The target is the cell division protein ZapA from Candidatus Rokubacteria bacterium. The site is a largely helical surface, interrupted by a short loop, and the binder is an antibody Fv.

Target sequence: MTTNEPARIELTLLGQTLTVRSEADPAYLRSLAAFVEKRVTALQQGGVRDPMKALVLAALEIADDLHRAREEKTRDAGEVEARLGALVELLDRVASDPPRRT

Starting design: VH: EVQLVESGGGLVKPGGSLRLSCAASGFSISRDGMHWVRQTPEKRLEWVATISNDGSNIYFPDSVKGRFTISRDNAKNSLYLQMNSLRAEDTAVYYCARSRPLFSDIFFGRITVWGQGTTVTVSS VL: DIVMTQTPLSLSVTPGQPASISCKSSQRLDEEDEPIILNWYLQKPGQSPQLLIYYVSIRASGVPDRFSGSGSGTDFTLKISRVEAEDVGVYYCMQGFDNSITFGGGTKVEIK

A model of the two together, with the target as the first chain:
């Protein structure tokens, strides 16, 4: 019988150290923190000096990216369905035409 | 495969009118700011018009204000530019473009996708 | 209207060498704690413009890290750390301050 506690993973973000308990891969979590920090730093270099505002704006941009990616996936799936339906109708019309000779 | 395809360009005499269309595919324009930008024969880029995602805000430079009208039909995934009282200096390739508004006043910040362009020639 | 002045008008660059393009605005583009709407576009021969950099320094998706943007106030710079053959074209800066858009006059980059 073994009992495991989630690891304590240390992340550095915007000059602050955060400790989280997680069973996730520490390298992956650090890559997420780096991704967020890059976006925040770029906003600060682009005129948003307040760290809290830059973080909120970065979060909104990331959330917008996520929502648009979900909508594009849903739209792409619907376009595939529509094209398959049109192809099936075309194939049905061709198959319904009797061959002129065999 | 996000695309914008412009149409409706052509040769027109000064004082004439022309209507441009832009059809979007691979994404819905309903959340986007939409723009017309033209490129002159000298290769300068000039902004022509902007319309917000719901059509409630419309912007033009002074050079075309009163002569051009922008509209959108989100259900048809299309953008339009009505150009009246055309002048020789309106000769250009007209691009349709989308932006992704994130913050209330920043329709202009992320103009990301441009169409292929449609050519408008205003000549006697 | 805000005038955007780009320099140089053209660059002829040996492959692998750096390039730098300046864009100066006729008035300040910044407001306290608001993103500066200053973008860079590349128009490759025979193509429409494509976004490289937005909000001064944020690279658009798929843009290589050899492209970087910086600046504040009225002075903005695009740098290419090592110019490659696919970087040939005309570069434009763009401002979107105060619900209007103006572009720089363009900088043509060629390989020599």
């Amino acid at each position: 019988m073994t009992t495991n506690e989630p690891a304590r993973i240390e992340l550095t973000l915007l000059g602050q150290t955060l400790t989280v308990r997680s069973e996730a891969d520490p390298a992956y979590l650090r890559s997420l923190a780096a991704f967020v920090e890059k976006r925040v730093t770029a906003l600060q270099q682009g005129g948003v000096r307040d760290p809290m505002k830059a973080l909120v704006l970065a979060a909104l941009e990331i959330a917008d990216d996520l929502h648009r990616a979900r909508e594009e996936k849903t739209r792409d799936a619907g376009e595939v369905e529509a094209r398959l339906g049109a192809l099936v109708e075309l194939l049905d019309r061709v198959a319904s035409d009797p061959p002129r000779r065999t | 495969e996000v695309q914008l395809v412009e149409s409706g360009g052509g040769l027109v005499k000064p004082g004439g009118s022309l209507r441009l269309s832009c059809a979007a595919s691979g994404f819905s324009i309903s959340r986007d700011g939409m723009h017309w930008v033209r490129q002159t024969p000298e290769k300068r880029l000039e902004w022509v018009a902007t319309i917000s995602n719901d059509g409630s805000n419309i912007y033009f430079p002074d050079s075309v204000k009163g002569r051009f009208t922008i509209s959108r039909d989100n259900a048809k995934n299309s953008l339009y530019l009505q150009m009246n009282s055309l002048r020789a200096e309106d000769t250009a390739v007209y691009y349709c473009a989308r932006s992704r508004p994130l913050f209330s006043d920043i329709f202009f910040g992320r103009i990301t996708v441009w169409g292929q362009g449609t050519t408008v020639t205003v000549s006697s | 209207d805000i005038v955007m002045t780009q320099t140089p008008l053209s660059l002829s660059v040996t492959p692998g060498q750096p390039a730098s393009i300046s864009c100066k605005s006729s008035q300040r583009l910044d407001e306290e704690d608001e993103p500066i709407i200053l973008n860079w576009y590349l128009q490759k021969p025979g193509q429409s413009p494509q976004l490289l950099i937005y909000y001064v320094s944020i690279r658009a998706s798929g843009v290589p890290d050899r492209f970087s943007g910086s600046g504040s106030g009225t002075d903005f710079t695009l740098k290419i750390s090592r110019v490659e053959a696919e970087d040939v074209g005309v570069y434009y800066c763009m401002q979107g301050f105060d619900n209007s858009i103006t572009f720089g006059g363009g900088t043509k980059v060629e390989i020599k």

All structures and outcomes here are computational predictions for the interface, not measurements. Binder residues carry H: (heavy chain) or L: (light chain), target residues have no prefix, and numbering runs sequentially along each chain. Each candidate is made from and compared with the current lead, initially the starting design.

## Candidate 1

Do H:asparagine 57 to glutamine and L:arginine 59 to glutamine leave binding unchanged?

Result: No, predicted binding goes up, and both changes are carried forward. H:57 makes no steady contact either way. Unlike the arginine, L:Gln59 in CDR-L2 grazes Lys38, which gains a salt bridge with L:Asp65, while L:Tyr55 loses its packing against Leu43. Removing a positive charge near Lys38 may help, though neither change is tested alone.

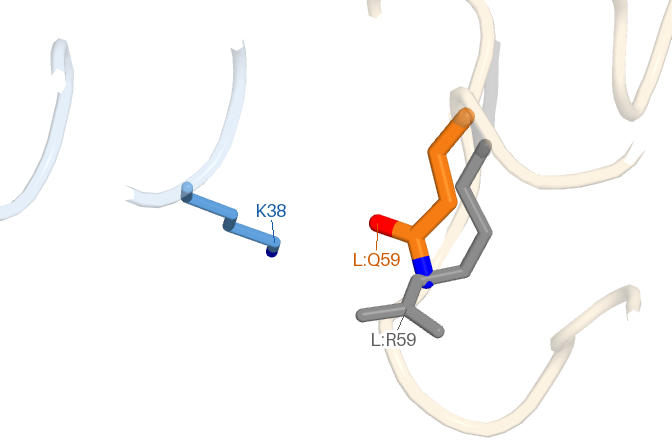
L:arginine 59 to glutamine beside Lys38, with the old side chain gray, the new one orange and target residues blue. These views use one predicted model apiece and draw its polar contacts as dashes; the text follows the consensus of the predictions, so the two can differ.

## Candidate 2

What is the verdict on H:phenylalanine 27 to glutamate with L:tyrosine 54 to histidine?

Result: Strongly detrimental to predicted binding. In the current lead, H:Phe27 brushes Arg75, while the framework residue L:Tyr54 lies against Glu61 and hydrogen-bonds to it. The candidate cannot be placed reliably on the target, so its contacts are unknown and neither change can be singled out.

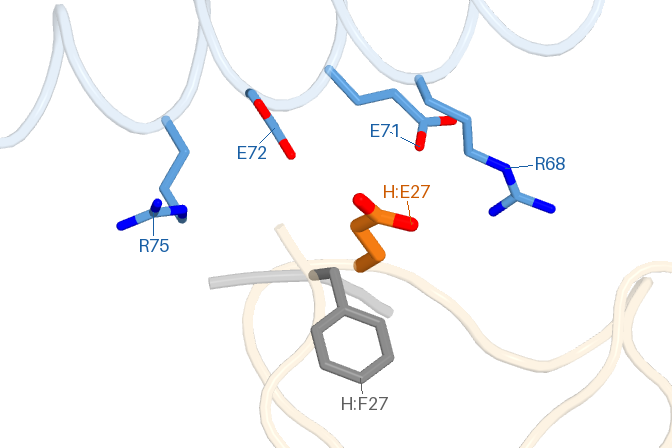
H:phenylalanine 27 to glutamate, with Arg68, Glu71, Glu72 and Arg75.

## Candidate 3

Where does L:aspartate 33 to glutamate belong: stronger binder, weaker binder, or no change?

Result: Weaker binder, as modelled. L:Asp33 in CDR-L1 hydrogen-bonds to the backbone of Arg49 and Asp50, and through its own backbone to Lys53. Glutamate only skims this region, and a new salt bridge from H:Arg98 to Glu72 does not compensate. The charge is the same, so the extra length probably spoils the fit.

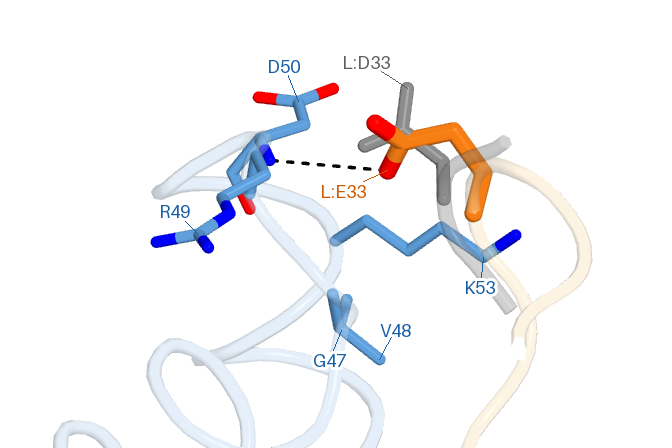
L:aspartate 33 to glutamate, with the Gly47 to Asp50 loop and Lys53.

## Candidate 4

Is H:aspartate 32 to tyrosine predicted to strengthen or weaken binding?

Result: Predicted to weaken it. H:Asp32 in CDR-H1 forms a salt bridge with Arg68, whereas tyrosine offers a hydrogen bond. A neutral partner seems to suit this arginine less well than a negative one.

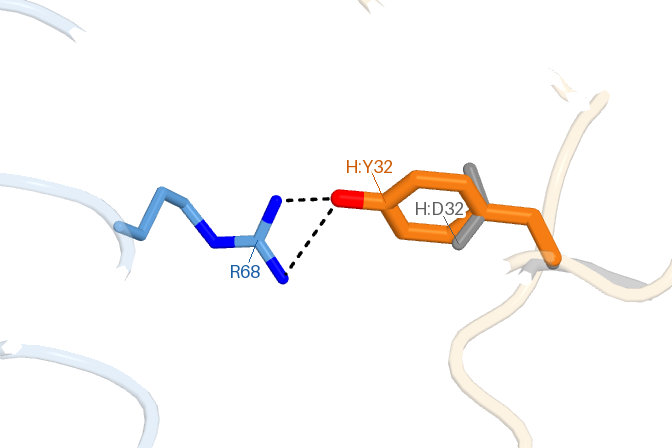
H:aspartate 32 to tyrosine beside Arg68, with the old binder laid onto the new pose.

## Candidate 5

Do L:aspartate 33 to serine and L:serine 57 to glycine favour binding or disfavour it?

Result: They are predicted to disfavour it. The changes remove side chains that hydrogen-bond to the target's backbone, L:Asp33 at Arg49 and Asp50, and L:Ser57 at Ala42. No dependable pose emerges to show which loss matters more.

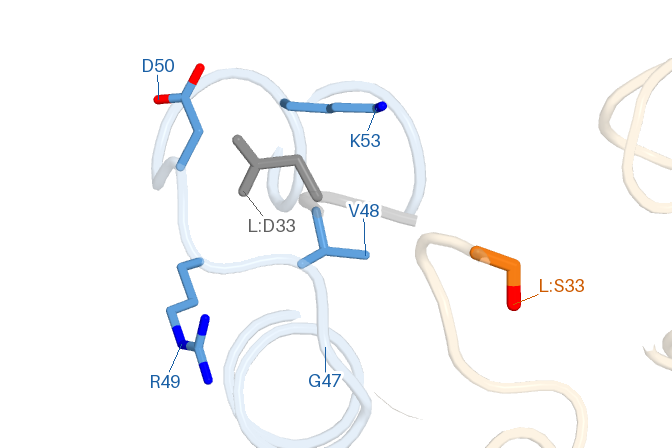
L:aspartate 33 to serine near Arg49, Asp50 and Lys53, with the variant laid onto the earlier design's pose.

## Candidate 6

Does L:tyrosine 55 to lysine leave binding unchanged?

Result: No, computed binding drops sharply. L:Tyr55 in CDR-L2 makes only light contact with Ala42, Leu43, Gly46 and Glu61. A flexible, charged chain may be a poor substitute for a ring beside this partly nonpolar patch, but the candidate's placement is too uncertain to confirm that.

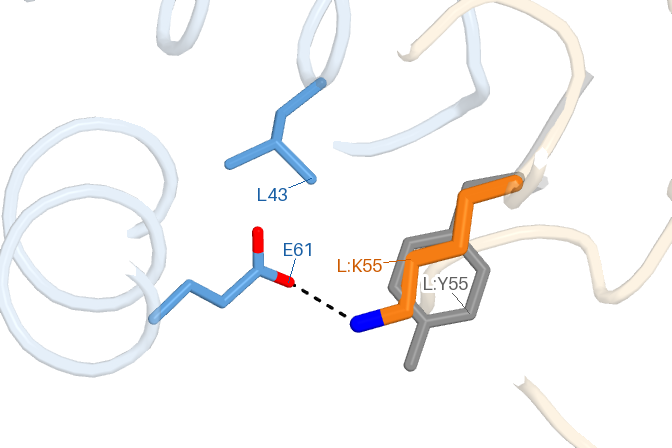
L:tyrosine 55 to lysine, with Leu43 and Glu61.

## Candidate 7

What is the verdict on H:aspartate 32 to tryptophan with L:glutamate 34 to leucine?

Result: Highly detrimental in the prediction. H:Asp32 forms a salt bridge with Arg68, as L:Glu34 does with Lys53, and the hydrophobic replacements cannot pair with those charges. That plausibly explains the fall, although there is no trustworthy pose and the changes' shares are unknown.

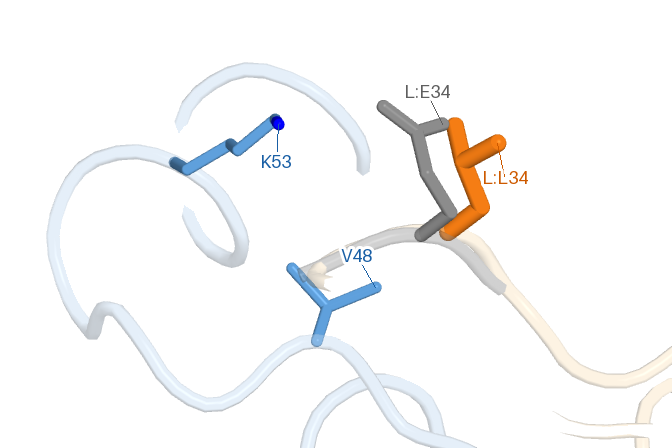
L:glutamate 34 to leucine, with Val48 and Lys53.

## Candidate 8

Do H:serine 28 to glutamine and H:arginine 110 to tyrosine give a stronger binder, a weaker binder, or no change?

Result: Essentially no predicted change, so the current lead stays. H:28 brushes Arg75 with either side chain. In CDR-H3, H:Tyr110 trades the arginine's salt bridges with Glu61 and Asp65 for a hydrogen bond to Glu61. H:Arg100 gains a salt bridge with Glu61 and a hydrogen bond to its backbone, which may offset the loss.

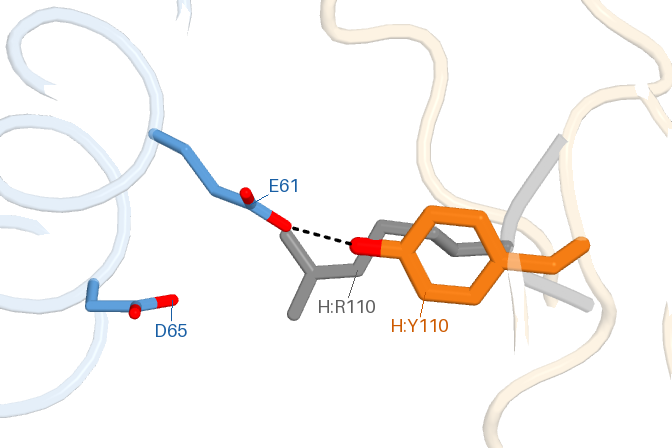
H:arginine 110 to tyrosine, with Glu61 and Asp65.

## Candidate 9

Are H:aspartate 32 to asparagine and H:leucine 102 to glutamate predicted to strengthen or weaken binding?

Result: Predicted to weaken it. At H:32, the salt bridge with Arg68 fades to a glancing contact. H:Leu102 rests against Leu60, Glu61 and Asp64, whereas glutamate holds no steady contact, perhaps repelled by those acids. Neighbouring H:Phe103 also leaves Leu57 for Asp64. Either change could contribute.

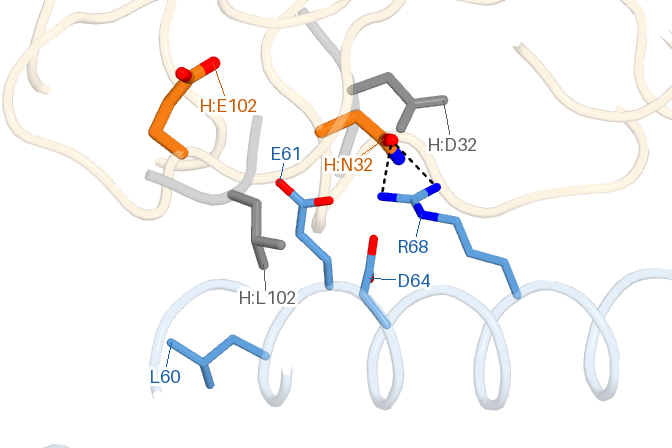
H:leucine 102 to glutamate and H:aspartate 32 to asparagine, with Leu60, Glu61, Asp64 and Arg68.

## Candidate 10

Do L:tyrosine 55 to asparagine and L:serine 57 to aspartate favour binding or disfavour it?

Result: They strongly disfavour modelled binding. The ring near Leu43 disappears, and a charge arrives where serine hydrogen-bonds to the backbone of Ala42. Aspartate normally cannot donate such a bond, but without a reliable pose this explanation remains tentative.

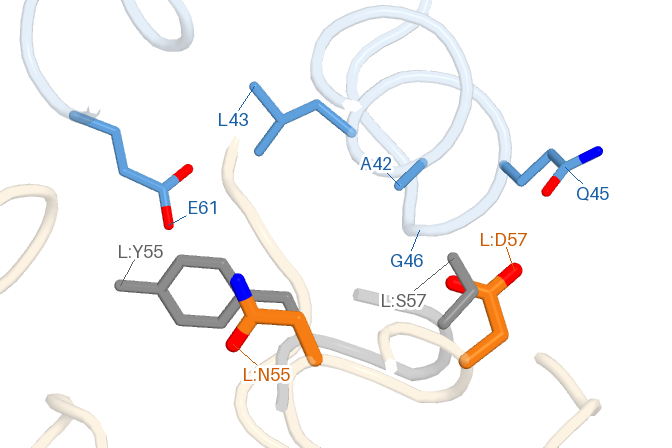
L:serine 57 to aspartate and L:tyrosine 55 to asparagine, with Ala42, Leu43, Gln45, Gly46 and Glu61.

## Candidate 11

Does L:valine 56 to serine leave binding unchanged?

Result: No, predicted binding goes down. L:Val56 in CDR-L2 sits against Gly46, which the smaller, polar serine scarcely reaches. Glycine leaves the target's backbone exposed, and valine probably covers it better.

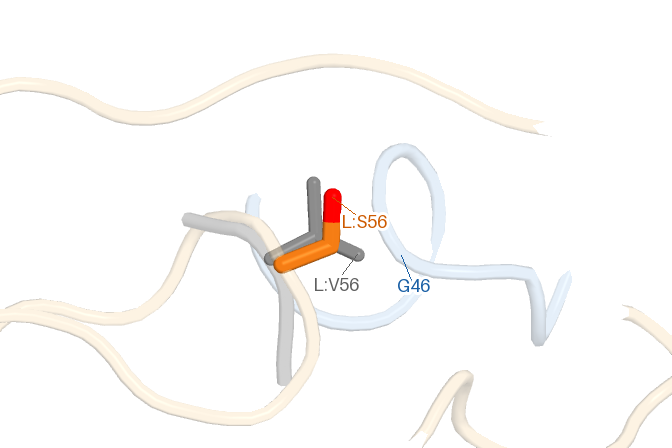
L:valine 56 to serine beside Gly46.

## Candidate 12

What is the verdict on H:arginine 100 to serine?

Result: Detrimental to computed binding. H:Arg100 in CDR-H3 forms salt bridges with Asp64 and Asp65 and lies against Arg68. Serine manages only a hydrogen bond to Asp64, and H:Arg31 loses its salt bridge with Glu71. Pairing with the acids apparently outweighs the arginine's closeness to a like charge.

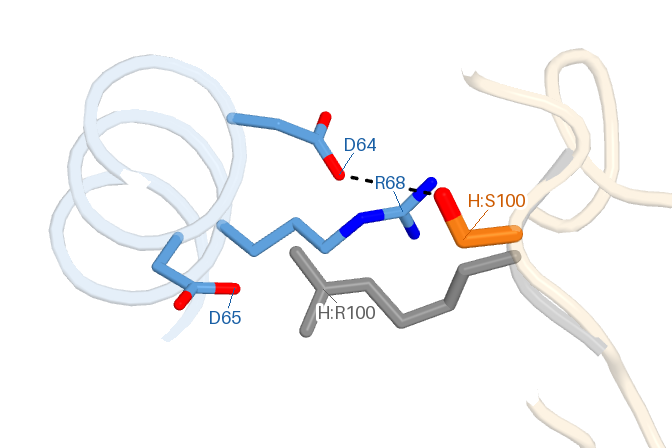
H:arginine 100 to serine, with Asp64, Asp65 and Arg68.

## Candidate 13

Where does L:serine 57 to alanine belong: stronger binder, weaker binder, or no change?

Result: Stronger binder by prediction, and it becomes the current lead. The hydrogen bond to the backbone of Ala42 gives way to packing against that residue, while H:Arg110 stops packing against Glu61. A methyl group may suit this spot because it fits without the cost of stripping water from a hydroxyl.

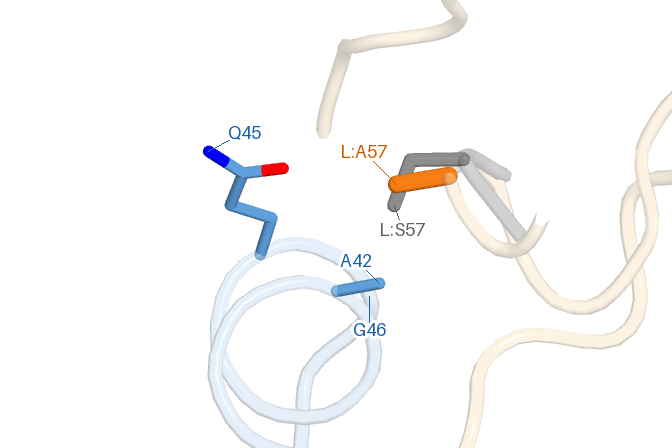
L:serine 57 to alanine, with Ala42, Gln45 and Gly46.

## Candidate 14

Is H:threonine 112 to aspartate predicted to strengthen or weaken binding?

Result: Predicted to strengthen it, and the change is kept. Neither residue at this CDR-H3 position touches the target steadily. The only new feature is H:Arg110 lying near the similarly charged Arg39, so the contacts do not explain the gain.

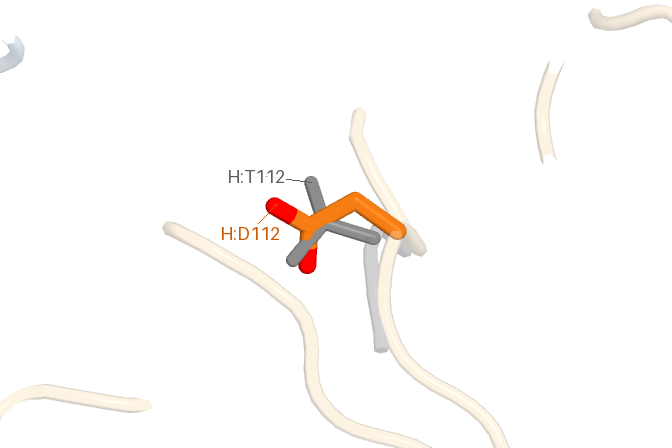
H:threonine 112 to aspartate, with no target residue close enough to draw.

## Candidate 15

Does L:aspartate 33 to tryptophan favour binding or disfavour it?

Result: It is expected to disfavour it greatly. Tryptophan keeps the backbone hydrogen bond to Lys53 and lies against Arg49 and Asp50, but no longer bonds to their backbone. Neither the added packing nor removing a like charge near Asp50 appears to replace that precise polar fit.

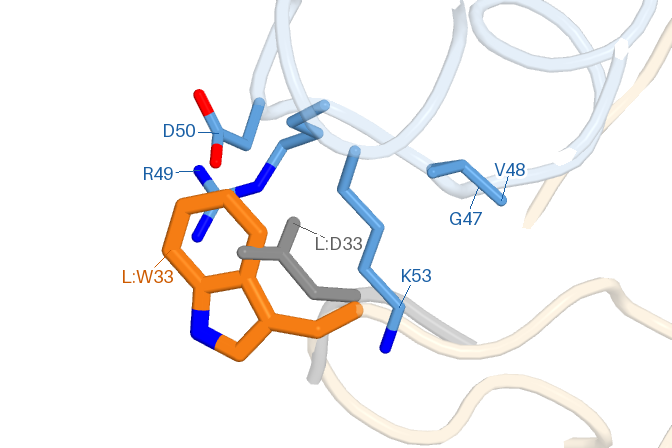
L:aspartate 33 to tryptophan, with the Gly47 to Asp50 loop and Lys53.

## Which design ranks highest?

Candidate 14 is the overall best, with predicted binding far better than the start and a moderately confident interface. Its changes give H:Gln57, H:Asp112, L:Ala57 and L:Gln59.

Final design: VH: EVQLVESGGGLVKPGGSLRLSCAASGFSISRDGMHWVRQTPEKRLEWVATISNDGSQIYFPDSVKGRFTISRDNAKNSLYLQMNSLRAEDTAVYYCARSRPLFSDIFFGRIDVWGQGTTVTVSS VL: DIVMTQTPLSLSVTPGQPASISCKSSQRLDEEDEPIILNWYLQKPGQSPQLLIYYVAIQASGVPDRFSGSGSGTDFTLKISRVEAEDVGVYYCMQGFDNSITFGGGTKVEIK

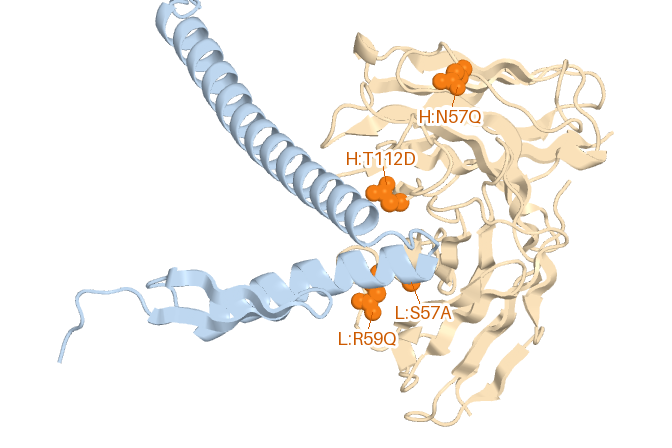
The final complex, with the target pale blue, the binder pale orange and side chains that differ from the start as orange spheres.

## What does this target want from a binder?

Along the charged helix, the predictions favour complementary charges: aspartate at H:32 for Arg68, and arginine at H:100 for Asp64 and Asp65. H:110 appears more tolerant. Nonpolar H:Leu102 against Leu60, L:Tyr54 against Glu61 and acidic L:Glu34 beside Lys53 also look worth keeping, though each is changed only in combination.

At the loop and the preceding helix, they favour a close fit: short, hydrogen-bonding aspartate at L:33, tyrosine at L:55, valine at L:56 over Gly46, and alanine at L:57 against Ala42. Neutral L:Gln59 near Lys38 is favoured as part of a pair, and H:Asp112 for unclear reasons.

The predictions argue against lengthening or enlarging L:33, removing the charge at H:32 or H:100, and putting polar or charged side chains in place of the nonpolar contacts.